The target was a ricin B lectin domain-containing protein from Pseudomonas.

Target sequence: MKKHPLTPDSTTPGQAPEQNSDRGPEDRRGPFRIYTDFDKKFCLGYRDATDCYLKTVTTGSDFFQEWMIEPWGESSCYIICAKSNLYLNGETKSALTPVRVLPDVNSLWRSWTYTEVGDGRLYFTCLKDNKILSLMLATTGAGIGVTTFIRNSSSPIANQKFYVWF

Starting minibinder sequence: PDFRKMTPDEIVAYYRDRGYPITESLVESDQGEELTRWDIELGPDTRYVLYVFYFEDGSPPNMMLQLVN

Backbone model:
Amino acid sequence: MKKHPLTPDSTTPGQAPEQNSDRGPEDRRGPFRIYTDFDKKFCLGYRDATDCYLKTVTTGSDFFQEWMIEPWGESSCYIICAKSNLYLNGETKSALTPVRVLPDVNSLWRSWTYTEVGDGRLYFTCLKDNKILSLMLATTGAGIGVTTFIRNSSSPIANQKFYVWF
Amino acid sequence: PDFRKMTPDEIVAYYRDRGYPITESLVESDQGEELTRWDIELGPDTRYVLYVFYFEDGSPPNMMLQLVN
Repeated sequence: MKKHPLTPDSTTPGQAPEQNSDRGPEDRRGPFRIYTDFDKKFCLGYRDATDCYLKTVTTGSDFFQEWMIEPWGESSCYIICAKSNLYLNGETKSALTPVRVLPDVNSLWRSWTYTEVGDGRLYFTCLKDNKILSLMLATTGAGIGVTTFIRNSSSPIANQKFYVWF
Repeated sequence: PDFRKMTPDEIVAYYRDRGYPITESLVESDQGEELTRWDIELGPDTRYVLYVFYFEDGSPPNMMLQLVN
């Protein structure tokens, strides 16, 4: 059984982020890439704009595809671009536009849970609206937008499954 | 097919031309937008679900293609 690096230790009690600034960056794990279930050659990232999309995995020339995970609850976290320190934010401009990276705003739009679905795969739920991080197309390739969307079944669909790994 | 190079109408046509069952419906987004939804049956437990927002001015539509299995 393959374990992802976010496997709960159950020794860290959950706390609301606005209550415990002393636990801030020292609790961050990473940097990680967030790979698609379709093809590990592609991962979540962005570049000069705030919109997030799939990028080709690189070994050192594009740091806008590496993320820190800062826990603040049992499986609740912030997802923070390691290079820019901007927060993955589920507030989209409409239901079919990308999620964005935004500054540290005290809002549930930047708050996520992660949940195991087997074989090292995870899905991510935005706490503000309970929508799930999703590829905008059921395929792979650089430039495919990443958004949040509802589930159509009792379990996450292929577009909503990711691997978190170094 | 390479969905990155296809419009929503091309995706639907591709599967319709190959005999896959397709059901069209209208749904409302969480933000109150009217979306067209196509369910494309690929097999007993597998389908594509395609959501499309068509602009009134004819601009290229936004889409979300899901693989449900």

All structures and effects on binding described here were computational predictions rather than measurements.

## Variant 1: V49Q

The binder was changed by V49Q, at a third-strand position with no steady target contact. No net effect on binding was predicted. Q49 hydrogen-bonded to target N152, and binder Q66 gained contact with target N159. The new bond may have done little more than replace bonds to water. The starting design remained the reference, the best design so far.

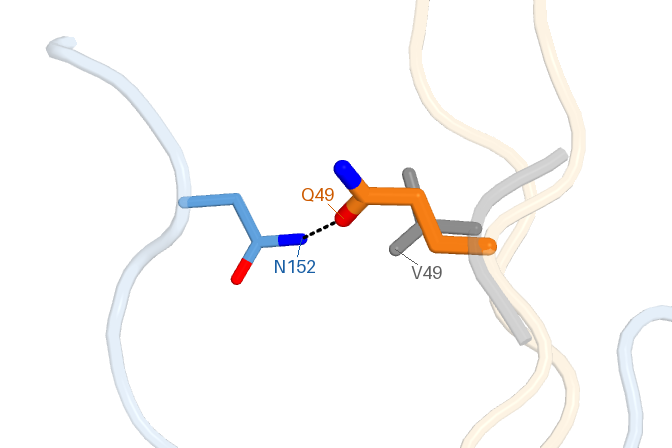
V49Q beside target N152, with the old side chain in gray, the new one in orange and target residues in blue. These views use one predicted model apiece and draw its polar contacts as dashes; the text goes by what most predictions agree on, which may be fewer bonds.

## Variant 2: R4N, Y51L, N62Y

Binder R4, in a loop, had rested against target G141 and I144, while strand residues Y51 and N62 had touched target F149 and L96, respectively. The binder with R4N, Y51L and N62Y was predicted to underperform the reference by a wide margin and was dropped. No reliable bound structure emerged. Shortening two contacting side chains while enlarging another may have spoiled the fit, but their effects could not be separated.

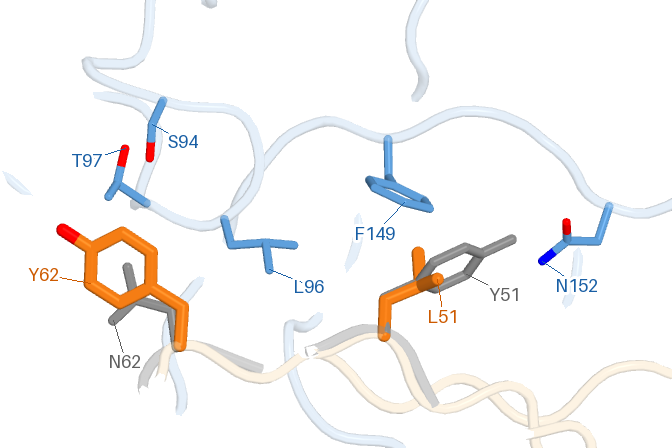
N62Y and Y51L overlaid on the earlier design's pose, with target S94, L96, T97, F149 and N152.

## Variant 3: E33N, L65I

Binder E33 had grazed target S94 and A95. L65, in the fourth strand, had packed against target L137 and A138, its backbone hydrogen-bonding to M136, A138 and N159. Together, E33N and L65I were predicted to be strongly affinity-reducing and were not kept. The model could not place this variant confidently. Isoleucine branches closer to the backbone than leucine and might have crowded the strand pairing, although E33N could also have contributed.

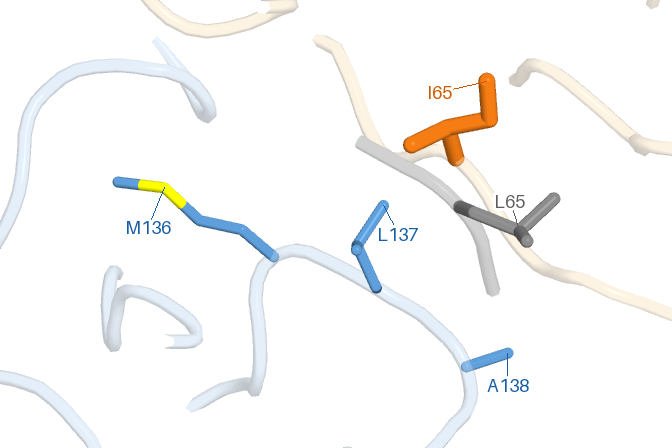
L65I with target M136, L137 and A138.

## Variant 4: M64I

Binder M64, also in the fourth strand, had lain against target L96, L135, M136 and F149. Against the reference, M64I was predicted to give a better binder, and it was carried forward. I64 kept L96, M136 and F149 but no longer reached L135. Isoleucine is less flexible than methionine and favors strands, so it probably presented a better-ordered surface to this hydrophobic patch.

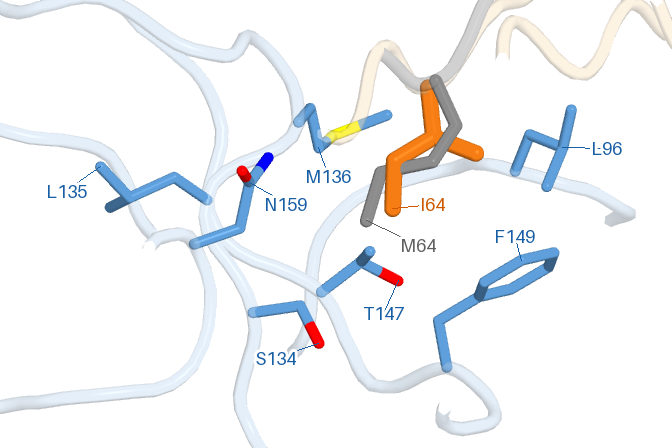
M64I among target L96, S134, L135, M136, T147, F149 and N159.

## Variant 5: Q31N, N62R

The next replacements were Q31N, at a loop position lacking steady contact in the reference, and N62R, where asparagine had touched target L96 and hydrogen-bonded to the A95 backbone. Enhanced binding was predicted, and the pair entered the reference. N31 only brushed target S94 and A95. R62 kept the earlier interactions, added a hydrogen bond to target S94 and reached T97. Arginine's long stem and polar tip plausibly suited this partly polar loop, though this comparison did not isolate it.

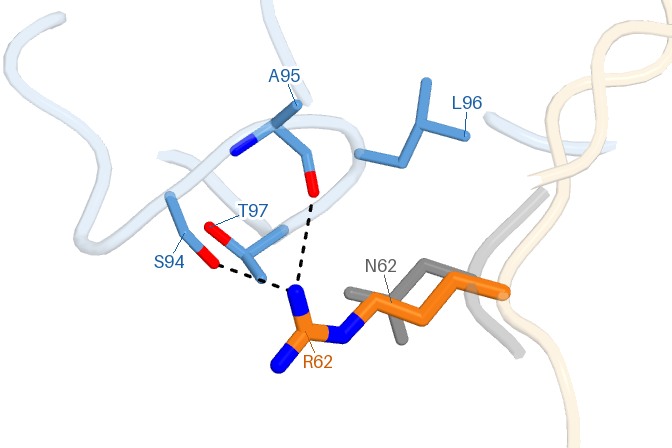
N62R beside target S94, A95, L96 and T97.

## Variant 6: V52G, N69I

Binder V52, in the third strand, had barely reached target L96, and the terminal N69 had only skimmed A158. The binder with V52G and N69I roughly matched the reference in predicted binding, and neither replacement was retained. G52 remained marginally close to L96, and I69 made no lasting contact. Both positions appeared to contribute little to the interface.

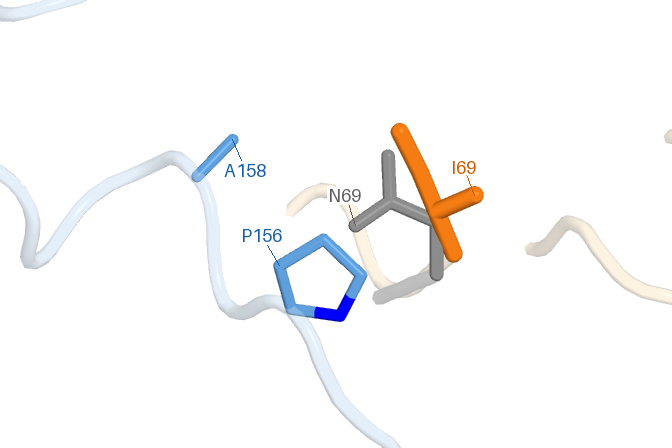
N69I near target P156 and A158.

## Variant 7: F3W, R62F

Binder F3 had packed from its loop against target L137 and T139, while R62 had engaged the target loop from S94 to T97. The combination of F3W and R62F was classed as sharply affinity-reducing in the prediction and was discarded. Its position on the target was unresolved. Phenylalanine could not supply arginine's side-chain hydrogen bonds, and tryptophan may have been too bulky, so either could have been responsible.

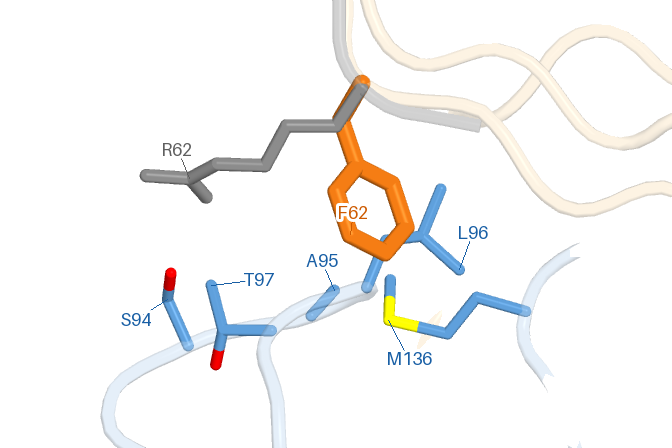
R62F overlaid on the earlier design's pose, with target S94, A95, L96, T97 and M136.

## Variant 8: F3Y, S25R, E34I

Of the binder residues replaced in F3Y, S25R and E34I, only F3 had touched the target steadily, at L137 and T139. The set was predicted to leave the binder better than the reference, and all three were carried forward. Y3 preserved the ring's contacts, strand residues R25 and I34 made no steady ones, and binder Y51 gained packing against target L96. An indirect effect on the binder's sheet was possible, but the contacts did not reveal which replacement helped.

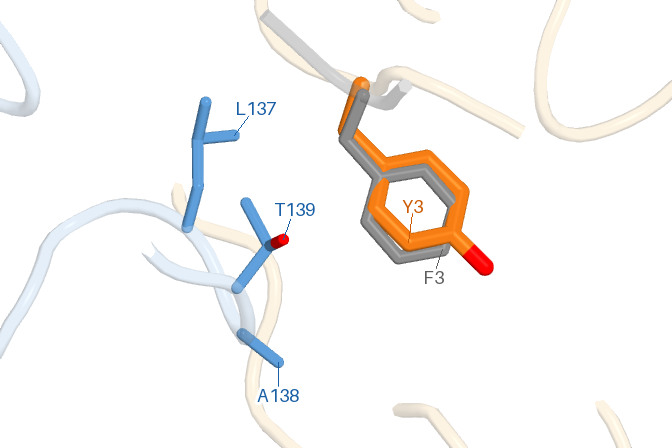
F3Y against target L137, A138 and T139.

## Variant 9: E33D, Q66E

In the reference, binder E33 had packed on target A95 and hydrogen-bonded to its backbone. Q66 had lain against target F149 and I157, hydrogen-bonding to N152 and the I150 backbone. With E33D and Q66E, impaired binding was predicted, and the reference stood. D33 lost steady contact, perhaps through its shorter reach. E66 kept its packing and touched target N159, but lost both hydrogen bonds. Glutamate lacks glutamine's amide donor, which may explain that part of the change.

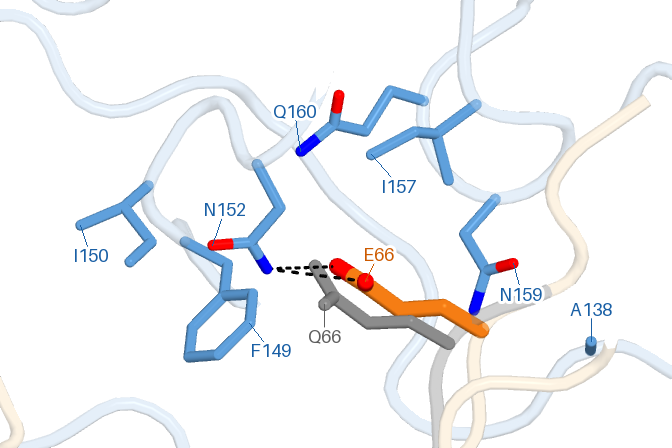
Q66E among target A138, F149, I150, N152, I157, N159 and Q160.

## Variant 10: S29Q, E33R, L67M

Binder S29 had grazed target A95, to which E33 was hydrogen-bonded. L67 had packed on target F38 and A158, with backbone bonds to A158 and N159. The binder with S29Q, E33R and L67M was predicted to fall short of the reference and was set aside. M67 preserved leucine's interactions, Q29 just reached target F149, and R33 had no steady partner. Binder D30 also lost its salt bridge to target K131. The deficit may therefore have arisen around positions 29 to 33.

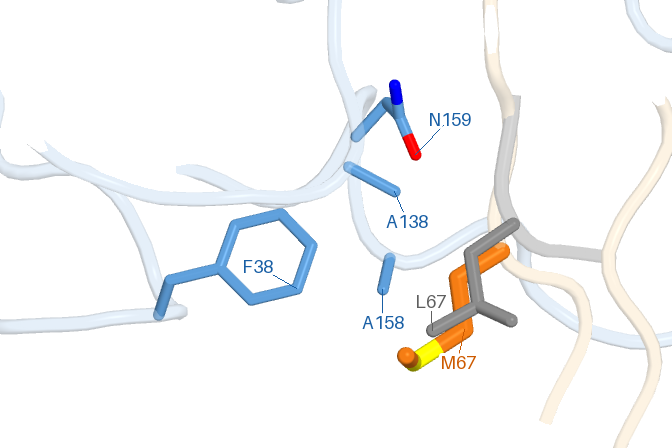
L67M with target F38, A138, A158 and N159.

## Variant 11: R62N

R62N restored the starting residue where arginine had hydrogen-bonded to target S94 and packed on L96 and T97. The predicted effect was affinity-reducing, so R62 stayed. N62 touched L96 and bonded to the A95 backbone but did not engage S94 or T97, and binder E33 lost its own bond to A95. This single replacement supported the inference that arginine's reach had contributed to the gain in variant 5.

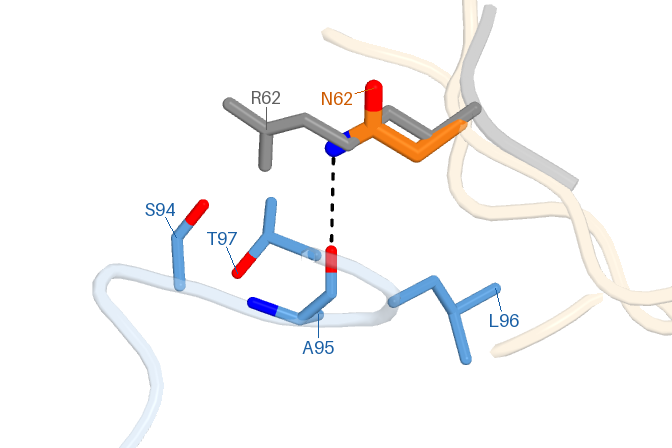
R62N beside target S94, A95, L96 and T97.

## Variant 12: R4Y, F53A

Binder R4 had extended across target L137, G141 and I144, whereas F53, in the third strand, had scarcely touched L96. R4Y with F53A was predicted to make a much poorer binder, and the reference was unchanged. Y4 retained only I144, and A53 remained marginal. A rigid ring may have followed the target loop less well than arginine did, while removing phenylalanine may have loosened the binder's own packing.

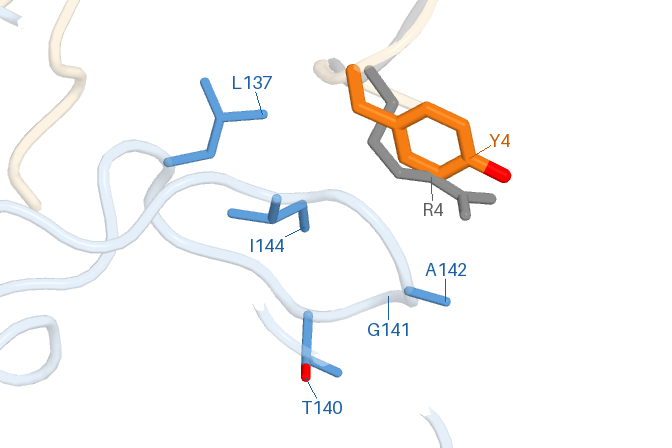
R4Y near target L137, T140, G141, A142 and I144.

## Variant 13: R4T, R62Y, L65V

R4T, R62Y and L65V altered binder residues that had contacted, respectively, the target surface around I144, the loop containing S94, and the segment from M136 to A138. A large impairment of binding was predicted, and none was adopted. The model found no dependable binding arrangement. Each replacement echoed an earlier unfavorable combination (a shorter residue at 4, a ring at 62, early branching at 65), but none could be blamed individually.

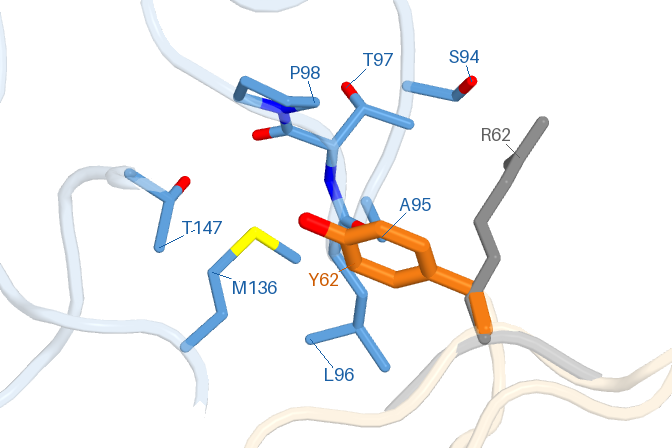
R62Y overlaid on the earlier design's pose, with target S94, A95, L96, T97, P98, M136 and T147.

## Variant 14: R4S, R37P, I64L

Binder R4 had covered target L137, G141 and I144, R37 had hydrogen-bonded to N152, and I64 had packed on L96, M136 and F149. The binder with R4S, R37P and I64L underperformed the reference in the prediction and was not pursued. S4 barely reached L137, P37 lost the hydrogen bond, and L64 exchanged L96 for A95. Any of these could have mattered, and proline, lacking a backbone NH, may also have disturbed the second strand.

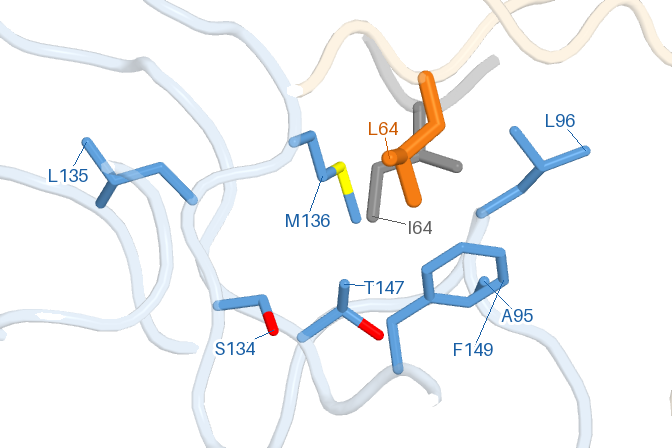
I64L among target A95, L96, S134, L135, M136, T147 and F149.

## Variant 15: N31D, E33F, Y51F

Binder N31 had brushed target S94 and A95, and E33 had bonded to A95. Y51 had packed on target L96 and F149 and hydrogen-bonded to N152. N31D, E33F and Y51F were jointly predicted to reduce affinity and were left behind. Neither D31 nor F33 held a steady contact. F51 touched F149 and N152 but lost L96 and, without a hydroxyl, the hydrogen bond. Lost polar interactions, including binder D30's salt bridge, offered a plausible explanation.

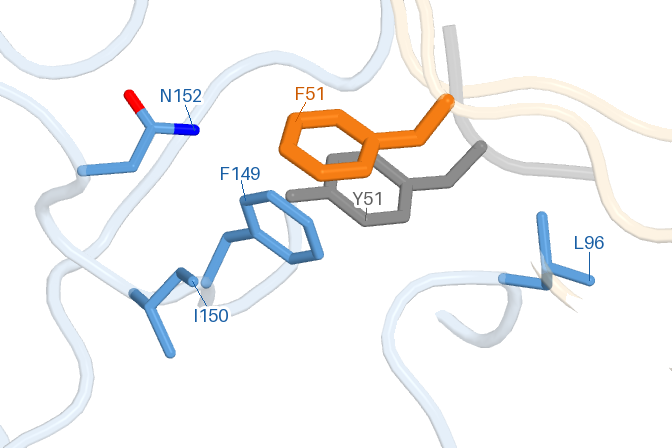
Y51F with target L96, F149, I150 and N152.

## Variant 16: N31Q, E33L, M63H

Binder N31 and E33 had sat beside target A95, and M63, in the fourth strand, had packed against L137. N31Q, E33L and M63H were predicted to leave a far poorer binder than the reference, which was retained. No trustworthy pose was obtained. Leucine removed a hydrogen-bonding group and histidine put a polar ring at a hydrophobic contact, either of which might have weakened the interface.

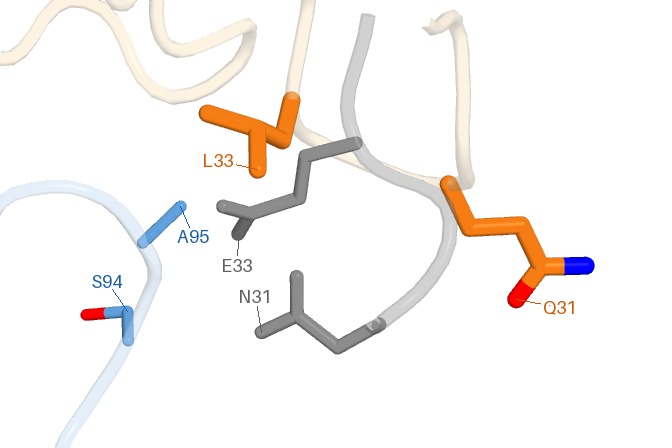
E33L and N31Q overlaid on the earlier design's pose, with target S94 and A95.

## Variant 17: L65M

The binder was changed by L65M alone, where leucine had packed on target L137 and A138 amid the backbone pairing. Severely impaired binding was predicted, so leucine stayed. M65 kept the same contacts and backbone bonds, but binder L35 and Y51 lost target L96, and E33 lost its bond to A95. The local contacts did not explain so large an effect. Since the variants containing isoleucine or valine here also fared badly, leucine's particular shape may have helped seat the binder.

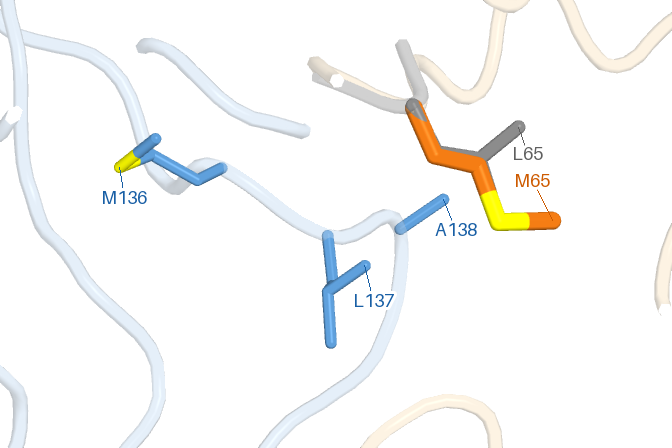
L65M with target M136, L137 and A138.

## Variant 18: D30L

Binder D30, in a loop, had formed a salt bridge with target K131 while lying near the like-charged D129. The binder with D30L was predicted to bind less well than the reference, and aspartate was kept. L30 packed on target I150 instead, and binder L35 and Y51 again lost target L96. The salt bridge apparently outweighed both the new hydrophobic contact and any relief of repulsion.

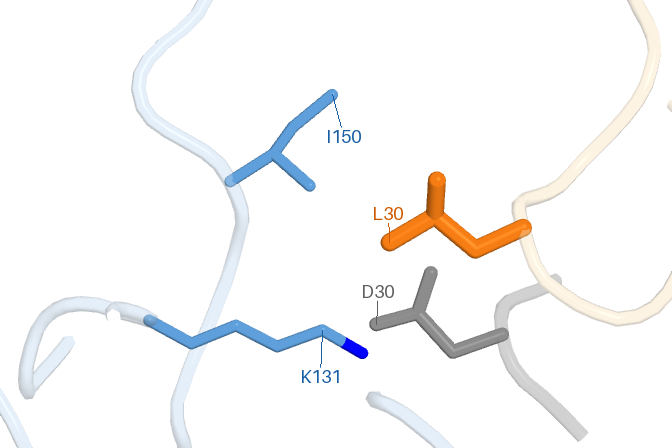
D30L with target K131 and I150.

## Variant 19: M63Q

M63Q replaced the binder methionine that had packed against target L137. It was predicted to be strongly affinity-reducing and was not adopted. Q63 only grazed target L96, M136 and L137, and binder L35 and Y51 lost their packing on L96. Glutamine is similar to methionine in length, so its polar amide was the likely mismatch, consistent with the histidine-containing variant 16.

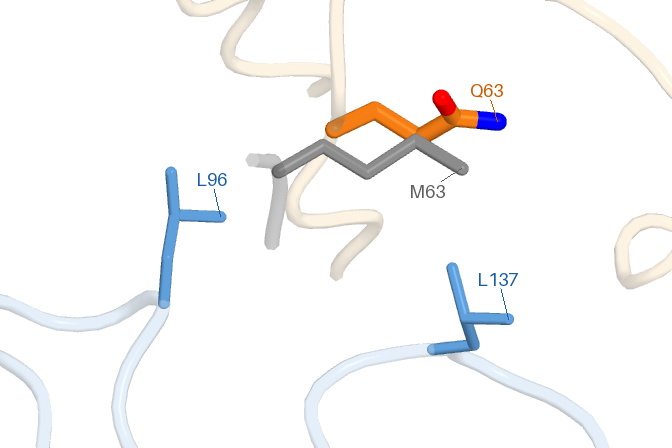
M63Q near target L96 and L137.

## The resulting design

The best design overall was variant 8, which carried F3Y, S25R, Q31N, E34I, N62R and I64 from the M64I replacement. Its interface was modelled confidently, and it was predicted to bind far better than the starting design.

Final sequence: PDYRKMTPDEIVAYYRDRGYPITERLVESDNGEILTRWDIELGPDTRYVLYVFYFEDGSPPRMILQLVN

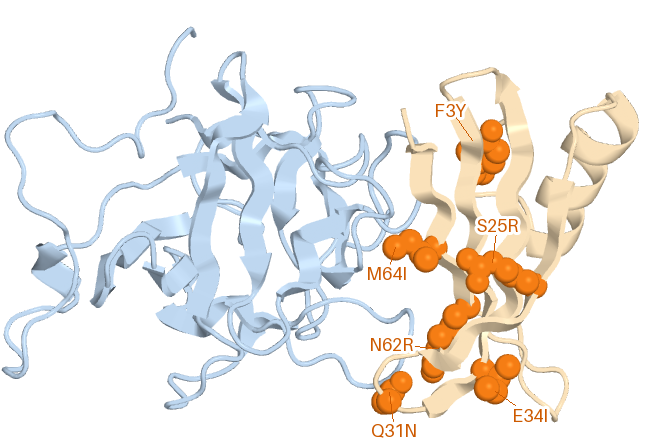
The whole final complex, with the target in pale blue, the binder in pale orange and side chains that differ from the start as orange spheres.

## What the predictions favored

The target was best served by a binder strand pairing its backbone with target M136, A138, A158 and N159 through binder L65 and L67. Single replacements favored hydrophobic side chains of particular shapes along that strand: methionine over glutamine at 63 against target L137, isoleucine over methionine at 64 against L96, M136 and F149, and leucine over methionine at 65. They also favored the long, hydrogen-bonding R62 beside target S94 to T97, and an acidic D30 opposite target K131.

Combined replacements gave weaker support for keeping binder R4 across target L137, G141 and I144, E33 at the A95 backbone, and hydrogen-bonding R37, Y51 and Q66 around N152. Binder position 3 accommodated phenylalanine or tyrosine against target L137 and T139.

The predictions argued against a polar residue at binder position 63, exchanging leucine at 65 and removing the charge at 30. Aromatic rings at 62 appeared only in very unfavorable combinations. Packing of binder L35 and Y51 on target L96 was often lost in poorer variants, making it worth preserving, whereas an added hydrogen bond from position 49 brought no predicted benefit.